# Interface substitutions in an antibody Fv designed against a YafQ family toxin

The site on this type II toxin-antitoxin system YafQ family toxin, from Gammaproteobacteria, posed a problem of mixed chemistry. Leucines and a phenylalanine lay among arginines and acidic residues, so a binder had to cover nonpolar surface while accommodating charges of both signs.

Target sequence: MKNKLRILKPSNQFKRDLKKYLTETISSDYLVVMSCLLKDEIIPEKYRDHALTGDLKGCRDCHIKPDLVLIYRDTGERIELLRLGSHSELF

Starting Fv: VH: EVQLVESGGGVVQPGRSLRLSCAASGFTFDDYNMHWVRQAPGRGLEWVAVIIDIIGEIHYVDSVKGRFTISRDNSKNTLYLQMNSLRAEDTAVYFCASSRFGRYAALDYWGQGTLVTVSS VL: DIQMTQSPSSLSASVGDRVTITCRASQSIEGYLNWYQQKPGKAPNLLIFAAKRLQSGVPSRFSGSGSGTEFTLTISSLQPEDFAAYYCLQTVQMPYTFGQGTRLEIK

Predicted structure:
């Protein structure tokens, strides 16, 4: 039994992004990544989770699919889901 | 068509207050970080403040901290700058400008500016 | 704070000339350097972001280069509409800081 789950808090931008990717919310890759974030577990290396820099300092990039990127922030208390989309949409 | 239109500039005495507005249209306002940039007459550009809505952060240049307050109302597509305790050195054209999160804080859209003159 | 120094402060050139403007940072800003053009009485326009990336709608005669502390804006063949002031902006850390500007005038 899990002792404690973190809160996933979507930004308004994430909510709008998600409408374009609604079917991804039940994909295995999406569910694995979200489960790891929720449980404070290490995201598998295949998803290439890494820290961002510059104007995105403090945020992380995770590749749910090769061209489906999650930008999020781990505040310790919660996970802020910031953006979801292709590399060209986000960068 | 993207537009940013500033208003609320004018002539005021030192120590007084002004409130600037920047009305935005032609883009999804909520997706953009918003900035104020000023330019004293005949001088260069100075970044003043940013509101980074997506992560809830606000930052100012030191010379205006405690006197200026940046805010936005996303339901009205409007950015604000409340300027208190104005000084002569705050005299400038004030521009609002926008940037997208993740794009190097590049200021891609700009308003035409509104002139603030602080003199006795 | 990061100080940005542009050179030259002003310069005169003719239509068709190749022009180079330099911006130096007091410490590394990596590639977080943006270039703006400002015509008299107008707001600035973004030309280049991320040191090298051309903003949509900007003519290809504009290019940017550099990383770390030294950056250049190049106009390969100057046109009449390019006579303006040019500013660099660092955005690696707050407060964001502009260079003092370069005024490009017709000779």
């Amino acid at each position: 039994m899990k002792n404690k789950l973190r809160i996933l808090k979507p930004s308004n931008q994430f909510k709008r992004d998600l409408k374009k990717y609604l079917t991804e919310t039940i994909s295995s890759d999406y569910l694995v990544v979200m489960s790891c974030l929720l449980k404070d577990e290490i995201i598998p290396e295949k998803y290439r989770d890494h820290a961002l820099t510059g104007d995105l300092k403090g945020c992380r990039d995770c590749h749910i699919k090769p061209d489906l990127v999650l930008i999020y922030r781990d505040t310790g208390e919660r996970i802020e889901l910031l953006r979801l989309g292709s590399h060209s949409e986000l960068f | 068509e993207v537009q940013l239109v500033e208003s609320g500039g004018g002539v005021v005495q030192p120590g007084r207050s002004l409130r600037l507005s920047c009305a935005a249209s032609g883009f999804t306002f909520d997706d953009y970080n918003m900035h104020w940039v000023r330019q004293a007459p005949g001088r260069g550009l100075e970044w003043v403040a940013v509101i980074i809505d997506i992560i809830g952060e606000i930052h100012y240049v030191d010379s205006v901290k405690g006197r200026f307050t940046i805010s936005r109302d996303n339901s009205k597509n409007t950015l604000y700058l409340q300027m208190n305790s104005l000084r002569a050195e705050d005299t400038a054209v004030y521009f609002c400008a926008s940037s997208r999160f993740g794009r190097y804080a590049a200021l891609d859209y700009w308003g035409q500016g509104t002139l603030v003159t602080v003199s006795s | 704070d990061i100080q940005m120094t542009q050179s030259p402060s002003s310069l005169s050139a003719s239509v068709g000339d190749r022009v180079t403007i330099t911006c130096r940072a007091s410490q590394s800003i990596e590639g977080y350097l943006n270039w703006y053009q400002q015509k008299p009485g107008k707001a600035p326009n973004l030309l280049i972001f991320a040191a090298k990336r051309l903003q949509s709608g900007v003519p290809s005669r504009f290019s940017g280069s550099g990383s770390g502390t030294e950056f250049t804006l190049t106009i390969s063949s100057l046109q009449p509409e390019d006579f303006a002031a040019y500013y660099c902006l660092q955005t690696v850390q707050m407060p964001y800081t502009f260079g003092q500007g370069t005024r490009l005038e017709i000779k």

All structures and changes in binding were computed rather than measured. The prefixes H: and L: mark the antibody's heavy and light chains, numbered sequentially, and unprefixed residues belong to the target. Each step began from the best design so far, termed the baseline.

## Step 1: H:I55T/H:F101W

H:I55, in CDR-H2, packed against R73 and L82, while H:F101, in CDR-H3, rested on L56 and L82. Changing them to threonine and tryptophan was a large loss for predicted binding, and no reliable pose emerged. Either substitution could have disturbed the nonpolar packing around L82.

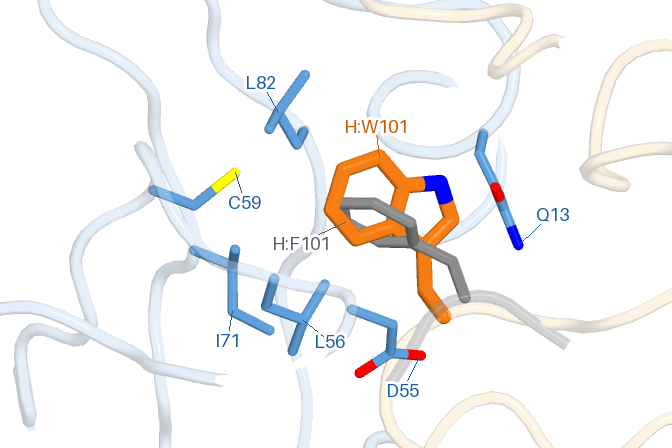
H:F101W is shown near L56, I71 and L82, with the old side chain gray, the new one orange and target residues blue. Dashes in these pictures mark polar contacts in a single prediction; a bond that most other predictions lack is treated as absent in the text.

## Step 2: H:D30Y/H:R100D

H:D30, in CDR-H1, formed a salt bridge with R16 and a backbone hydrogen bond to Q13. H:R100, in CDR-H3, lay near the similarly charged R83. The tyrosine/aspartate variant greatly underperformed the baseline in predicted binding and could not be placed confidently. Removing an acidic partner of R16 may have contributed.

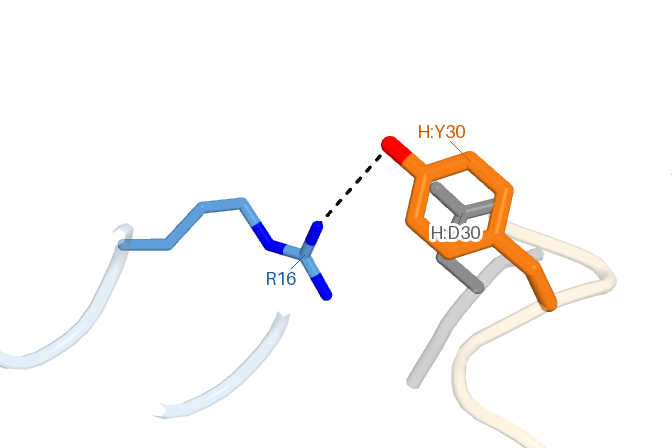
H:D30Y is shown beside R16.

## Step 3: H:D31W/H:I55Q

H:D31 also paired with the helical residue R16, and H:I55 covered R73 and L82. After their replacement by tryptophan and glutamine, predicted affinity was much lower, with no dependable pose. The pair plausibly sacrificed both a salt bridge and aliphatic packing.

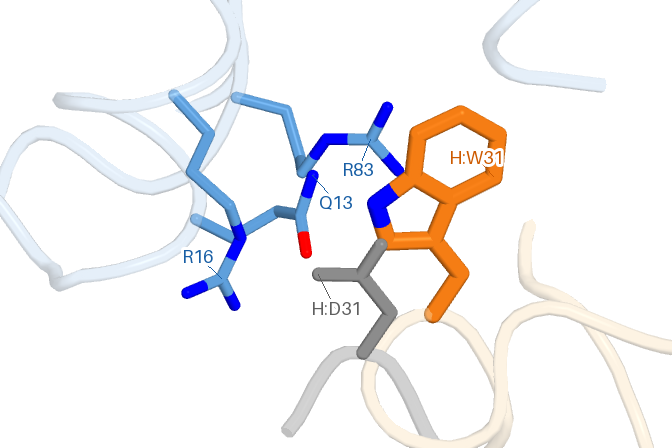
H:D31W is shown with Q13, R16 and R83.

## Step 4: H:R103L

H:R103, in CDR-H3, lay against F91 and hydrogen-bonded to D55 through its backbone. Leucine here was a loss for modelled binding and left the pose uncertain. This suggested that arginine's reach or charge supplied something a shorter, nonpolar side chain could not.

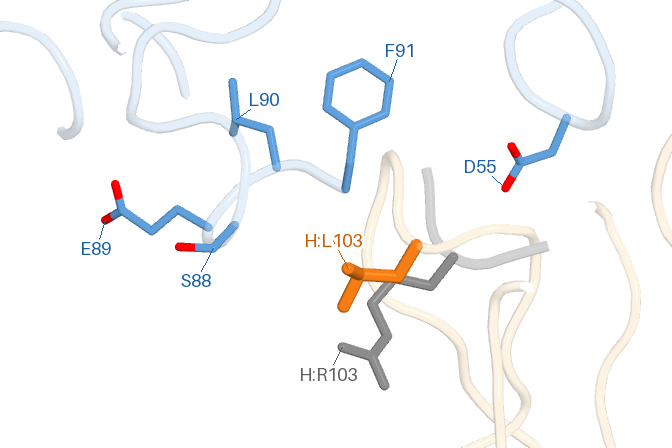
H:R103L is shown with D55, E89, L90 and F91.

## Step 5: H:D30E/H:I54G

H:D30 engaged Q13 and R16, while H:I54, in CDR-H2, contacted Q13, L82 and R83. The glutamate/glycine variant fell far below the baseline in computed binding, and its placement was unresolved. Because glutamate preserved the charge, deleting the isoleucine side chain seemed the likelier cause, although this was not isolated.

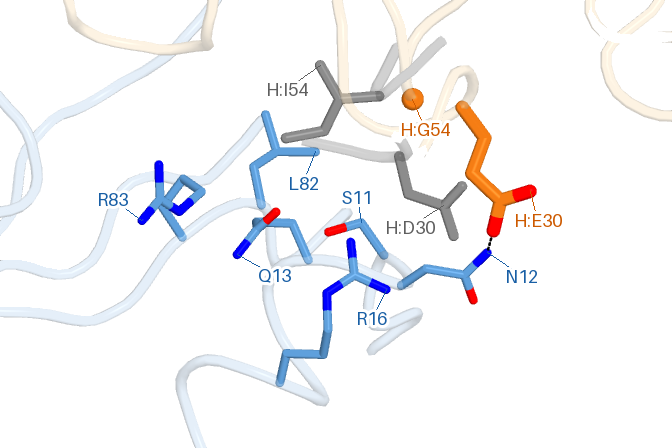
H:D30E/H:I54G is shown with Q13, R16, L82 and R83.

## Step 6: H:F101N/H:Y104P

H:F101 covered L56 and L82, and the backbone of H:Y104 hydrogen-bonded to the loop residue D55. With asparagine and proline in their places, expected affinity was much lower and no convincing complex emerged. Asparagine lacks the ring's nonpolar surface and proline lacks a backbone NH, so both contacts may have suffered.

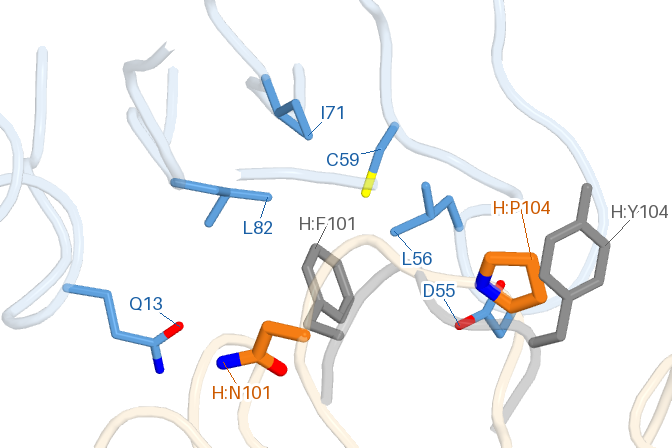
H:F101N/H:Y104P is overlaid on the baseline pose near D55, L56 and L82.

## Step 7: H:R100E

H:R100 held a positive charge close to R83. Replacing it with glutamate was a gain for predicted binding, and the variant became the baseline.

H:E100 only grazed D55, so relief of repulsion was a likelier explanation than a new salt bridge. The aspartate of step 2 had also reversed this charge, but its companion substitution may have masked any benefit. Elsewhere, H:R103 gained a hydrogen bond to the S88 backbone, H:Y104 met F91, and L:V92 formed a main-chain hydrogen bond with G54. H:I54 lost contact with R83, and L:Y32 lost its hydrogen bonds to T53.

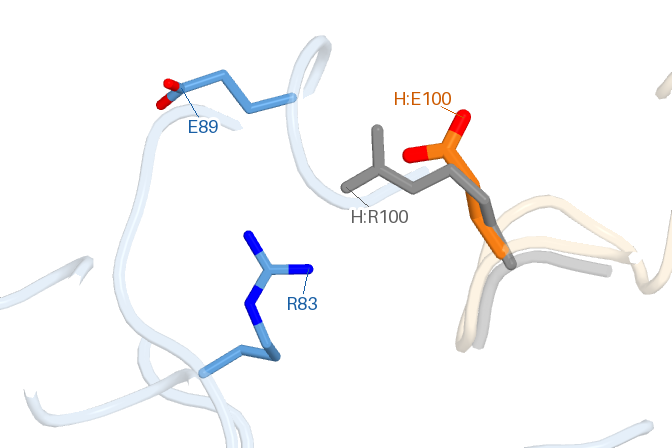
H:R100E is shown with R83 and E89.

## Step 8: H:N33W/H:G102I

H:N33, in CDR-H1, hydrogen-bonded to D55, as did the backbone of H:G102 in CDR-H3. The tryptophan/isoleucine pair was predicted to underperform the baseline by a wide margin and gave no reliable pose. A bulky indole may have disrupted the polar contacts around D55, but the two substitutions were not separated.

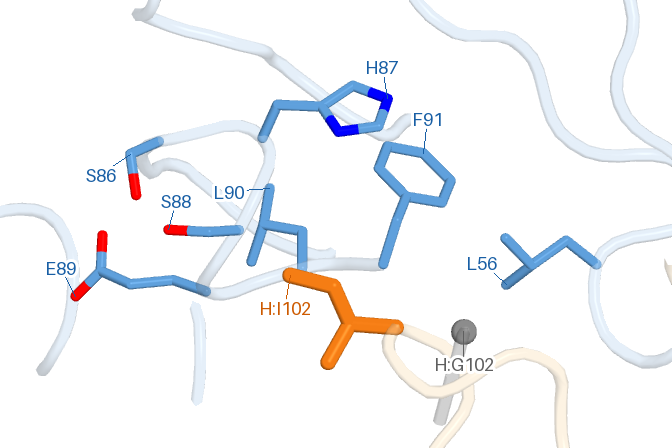
H:G102I is overlaid on the baseline pose near L56, L90 and F91.

## Step 9: H:F101A

The H:F101 ring spanned L56 and L82. After truncation to alanine, predicted affinity was lower. H:A101 made only marginal contact with D55, L56, R83 and L90, and H:I55 no longer packed against L82. The ring therefore appeared both to cover the leucines and to support neighboring CDR-H2 packing.

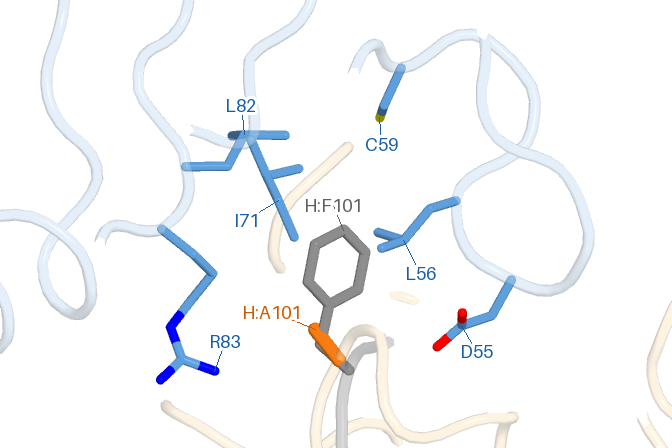
H:F101A is shown with D55, L56, L82 and R83.

## Step 10: H:I55L/L:Y32H

H:I55 contacted the strand residues R73 and L82, while L:Y32, in CDR-L1, rested on T53 and G54. Leucine and histidine together were a gain for modelled binding, and both were carried forward.

H:L55 kept the earlier contacts, including the backbone hydrogen bond to R73, and also reached C59. L:H32 stayed against G54 and hydrogen-bonded to T53, which gained a bond from L:E30 too. H:Y104 regained its backbone bond to D55 but left F91, while H:R103 lost its bond to S88 and H:A105 its packing on D55. Better aliphatic fit, new polar contacts or both could have accounted for the gain.

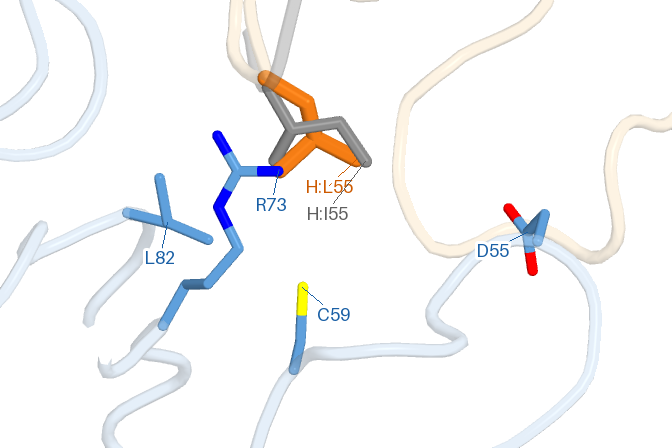
H:I55L is shown with C59, R73 and L82.

## Step 11: H:Y104W/L:R53E

The H:Y104 backbone bonded to D55, and L:R53, in CDR-L2, bonded to the F91 backbone. The tryptophan/glutamate variant ranked far behind the baseline in predicted binding.

H:W104 packed against F91 but lacked the D55 bond, and L:E53 made no persistent contact. H:G102 also lost its D55 bond, and L:H32 left G54. New contacts, including H:F101 with I71 and L:V92 with G54, apparently did not compensate. Glutamate's inability to replace arginine as a hydrogen-bond donor was one plausible factor.

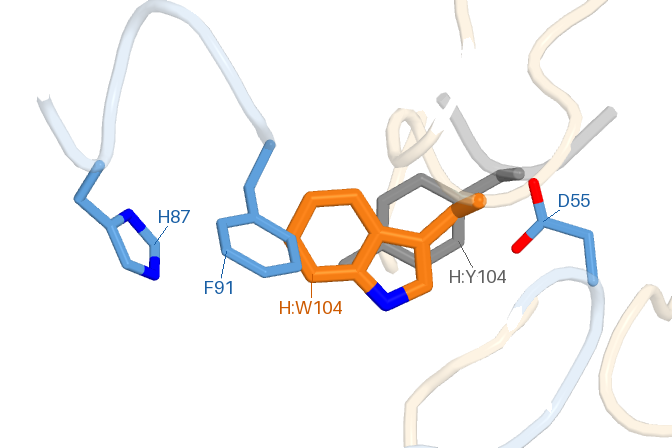
H:Y104W is shown with D55, H87 and F91.

## Step 12: H:F101Y/L:Y96F

H:F101 lay against L56, L82 and R83, whereas L:Y96, in CDR-L3, only brushed D55. After a hydroxyl was added to the first ring and removed from the second, computed affinity was much lower and the pose uncertain. A hydroxyl may have suited the leucine patch poorly, though a light-chain effect could not be excluded.

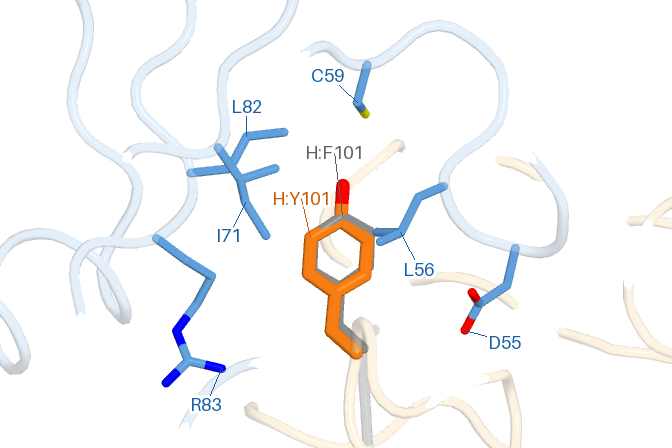
H:F101Y is shown with L56, I71, L82 and R83.

## Step 13: H:L55W/H:A105L

H:L55 contacted C59, R73 and L82, and H:A105, in CDR-H3, scarcely reached D55. Enlarging them to tryptophan and leucine was a large loss for predicted binding. Crowding at either position was possible, but there was no trustworthy pose to show it.

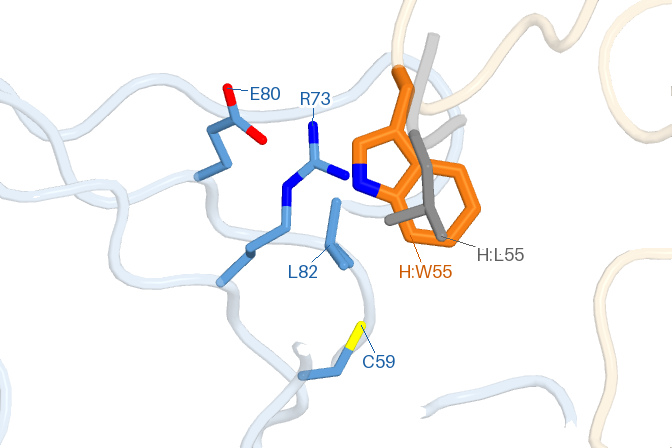
H:L55W is shown with C59, R73, E80 and L82.

## Step 14: H:I54G/H:R103H

H:I54 packed against S11 and L82, while H:R103 lay on F91 and bonded to its backbone. The glycine/histidine variant greatly underperformed the baseline in modelled binding and lacked a well-defined pose. As in steps 4 and 5, shorter side chains at these positions probably gave up useful contact.

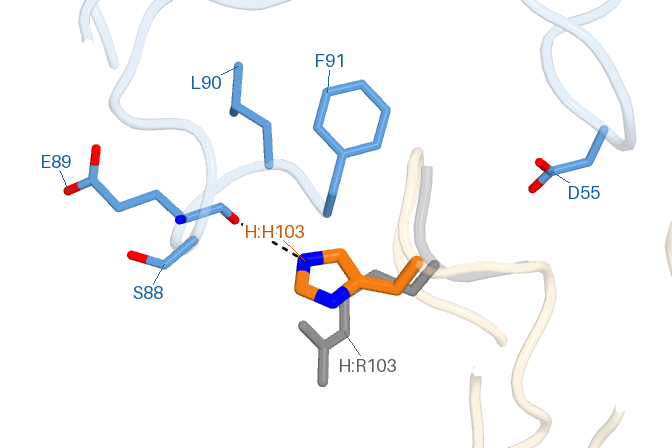
H:R103H is shown with D55, L90 and F91.

## Step 15: H:D31N/H:I54F

H:D31 touched Q13 and paired with R16, and H:I54 sat against S11 and L82. After the change to asparagine and phenylalanine, predicted affinity was much lower, without a reliable placement. Loss of the salt bridge, a poor fit for the rigid ring or both may have been responsible.

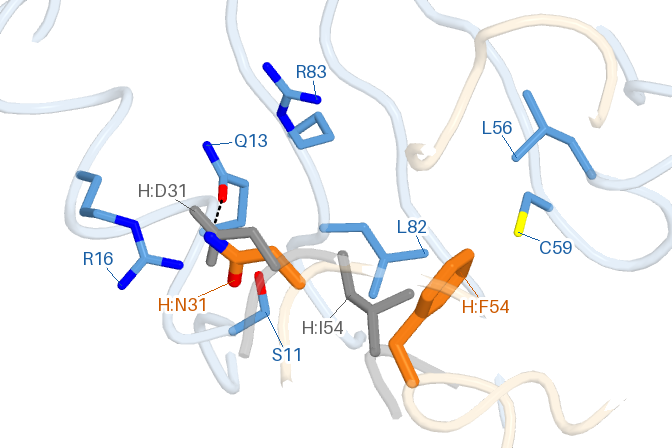
H:D31N/H:I54F is shown with S11, Q13, R16 and L82.

## Step 16: H:L55I/H:G102Y

H:L55 covered C59, R73 and L82, and the H:G102 backbone bonded to D55. Restoring isoleucine while introducing tyrosine was a large loss for computed binding and left the complex unresolved. Since earlier baselines had accommodated H:I55, the tyrosine ring was the more probable cause.

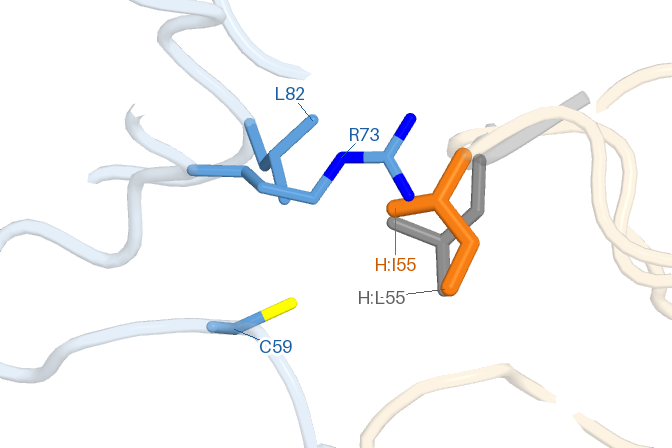
H:L55I is shown with C59, R73 and L82.

## Step 17: H:L55R/H:G102S

The same residues, facing R73 and D55 respectively, were changed to arginine and serine. This variant fell far short of the baseline in predicted binding, with no dependable pose. Arginine may have been repelled by R73, although serine's contribution remained unknown.

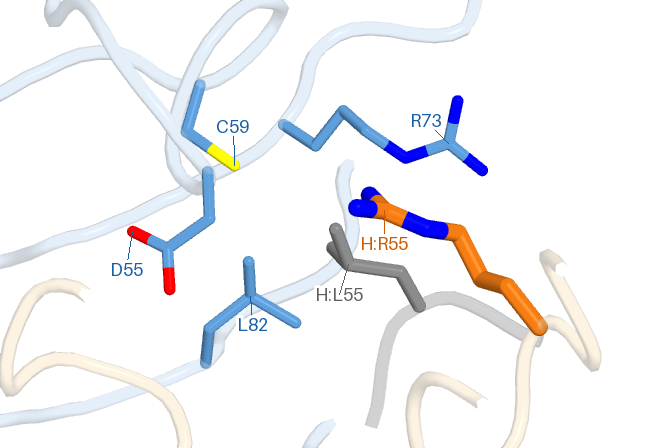
H:L55R is shown with D55, C59, R73 and L82.

## Step 18: H:G102I/L:T91N

H:G102 bonded to D55 through its backbone, and L:T91, in CDR-L3, lightly touched G54 and D55. After the change to isoleucine and asparagine, predicted affinity was higher, and both were retained.

H:I102 packed against L90 in place of the D55 bond, while L:N91 only grazed D55. H:F101 gained a backbone hydrogen bond to R83, and H:R103 gained packing on L56 and a main-chain bond with L90. H:R103 lost its bond to F91, and L:E30 and L:H32 lost theirs to T53.

Closer CDR-H3 packing was a plausible explanation, although neither substitution was tested alone. H:G102I had also appeared in step 8, so that loss probably reflected H:N33W or the different surrounding sequence.

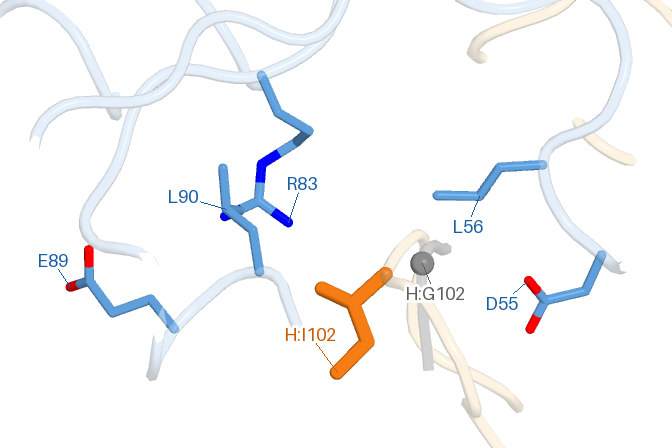
H:G102I is shown with D55, L56, R83 and L90.

## The resulting design: H:I55L/H:R100E/H:G102I/L:Y32H/L:T91N

The best design combined steps 7, 10 and 18. Its interface was modelled with confidence, and its predicted binding was far better than that of the starting Fv.

Final Fv: VH: EVQLVESGGGVVQPGRSLRLSCAASGFTFDDYNMHWVRQAPGRGLEWVAVIIDILGEIHYVDSVKGRFTISRDNSKNTLYLQMNSLRAEDTAVYFCASSEFIRYAALDYWGQGTLVTVSS VL: DIQMTQSPSSLSASVGDRVTITCRASQSIEGHLNWYQQKPGKAPNLLIFAAKRLQSGVPSRFSGSGSGTEFTLTISSLQPEDFAAYYCLQNVQMPYTFGQGTRLEIK

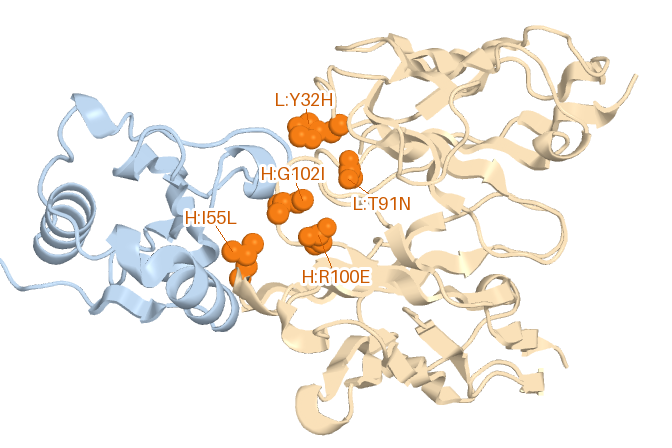
The whole complex is shown with the target pale blue, the Fv pale orange and the substituted side chains as orange spheres.

The predictions favored a nonpolar center over L56, L82 and L90, formed by phenylalanine at H:101 and medium-sized aliphatic residues at H:54, H:55 and H:102. Around it, they favored acidic partners for the target's arginines, with H:D31 facing R16 and the unvaried H:E57 facing R73, and glutamate over arginine at H:100. The target's loops were met by long arginine side chains at H:103 and L:53, both reaching F91, and by hydrogen bonds to D55 from L:H32 and the H:Y104 backbone.

Single substitutions argued most directly against a positive charge near R83, truncation of H:F101 and leucine at H:103. With less certainty, paired substitutions disfavored glycine at H:54, polar or bulky residues at H:55 and H:101 in place of the favored ones, loss of the H:D31 charge, and removal of the hydrogen-bond donors at H:104 and L:53.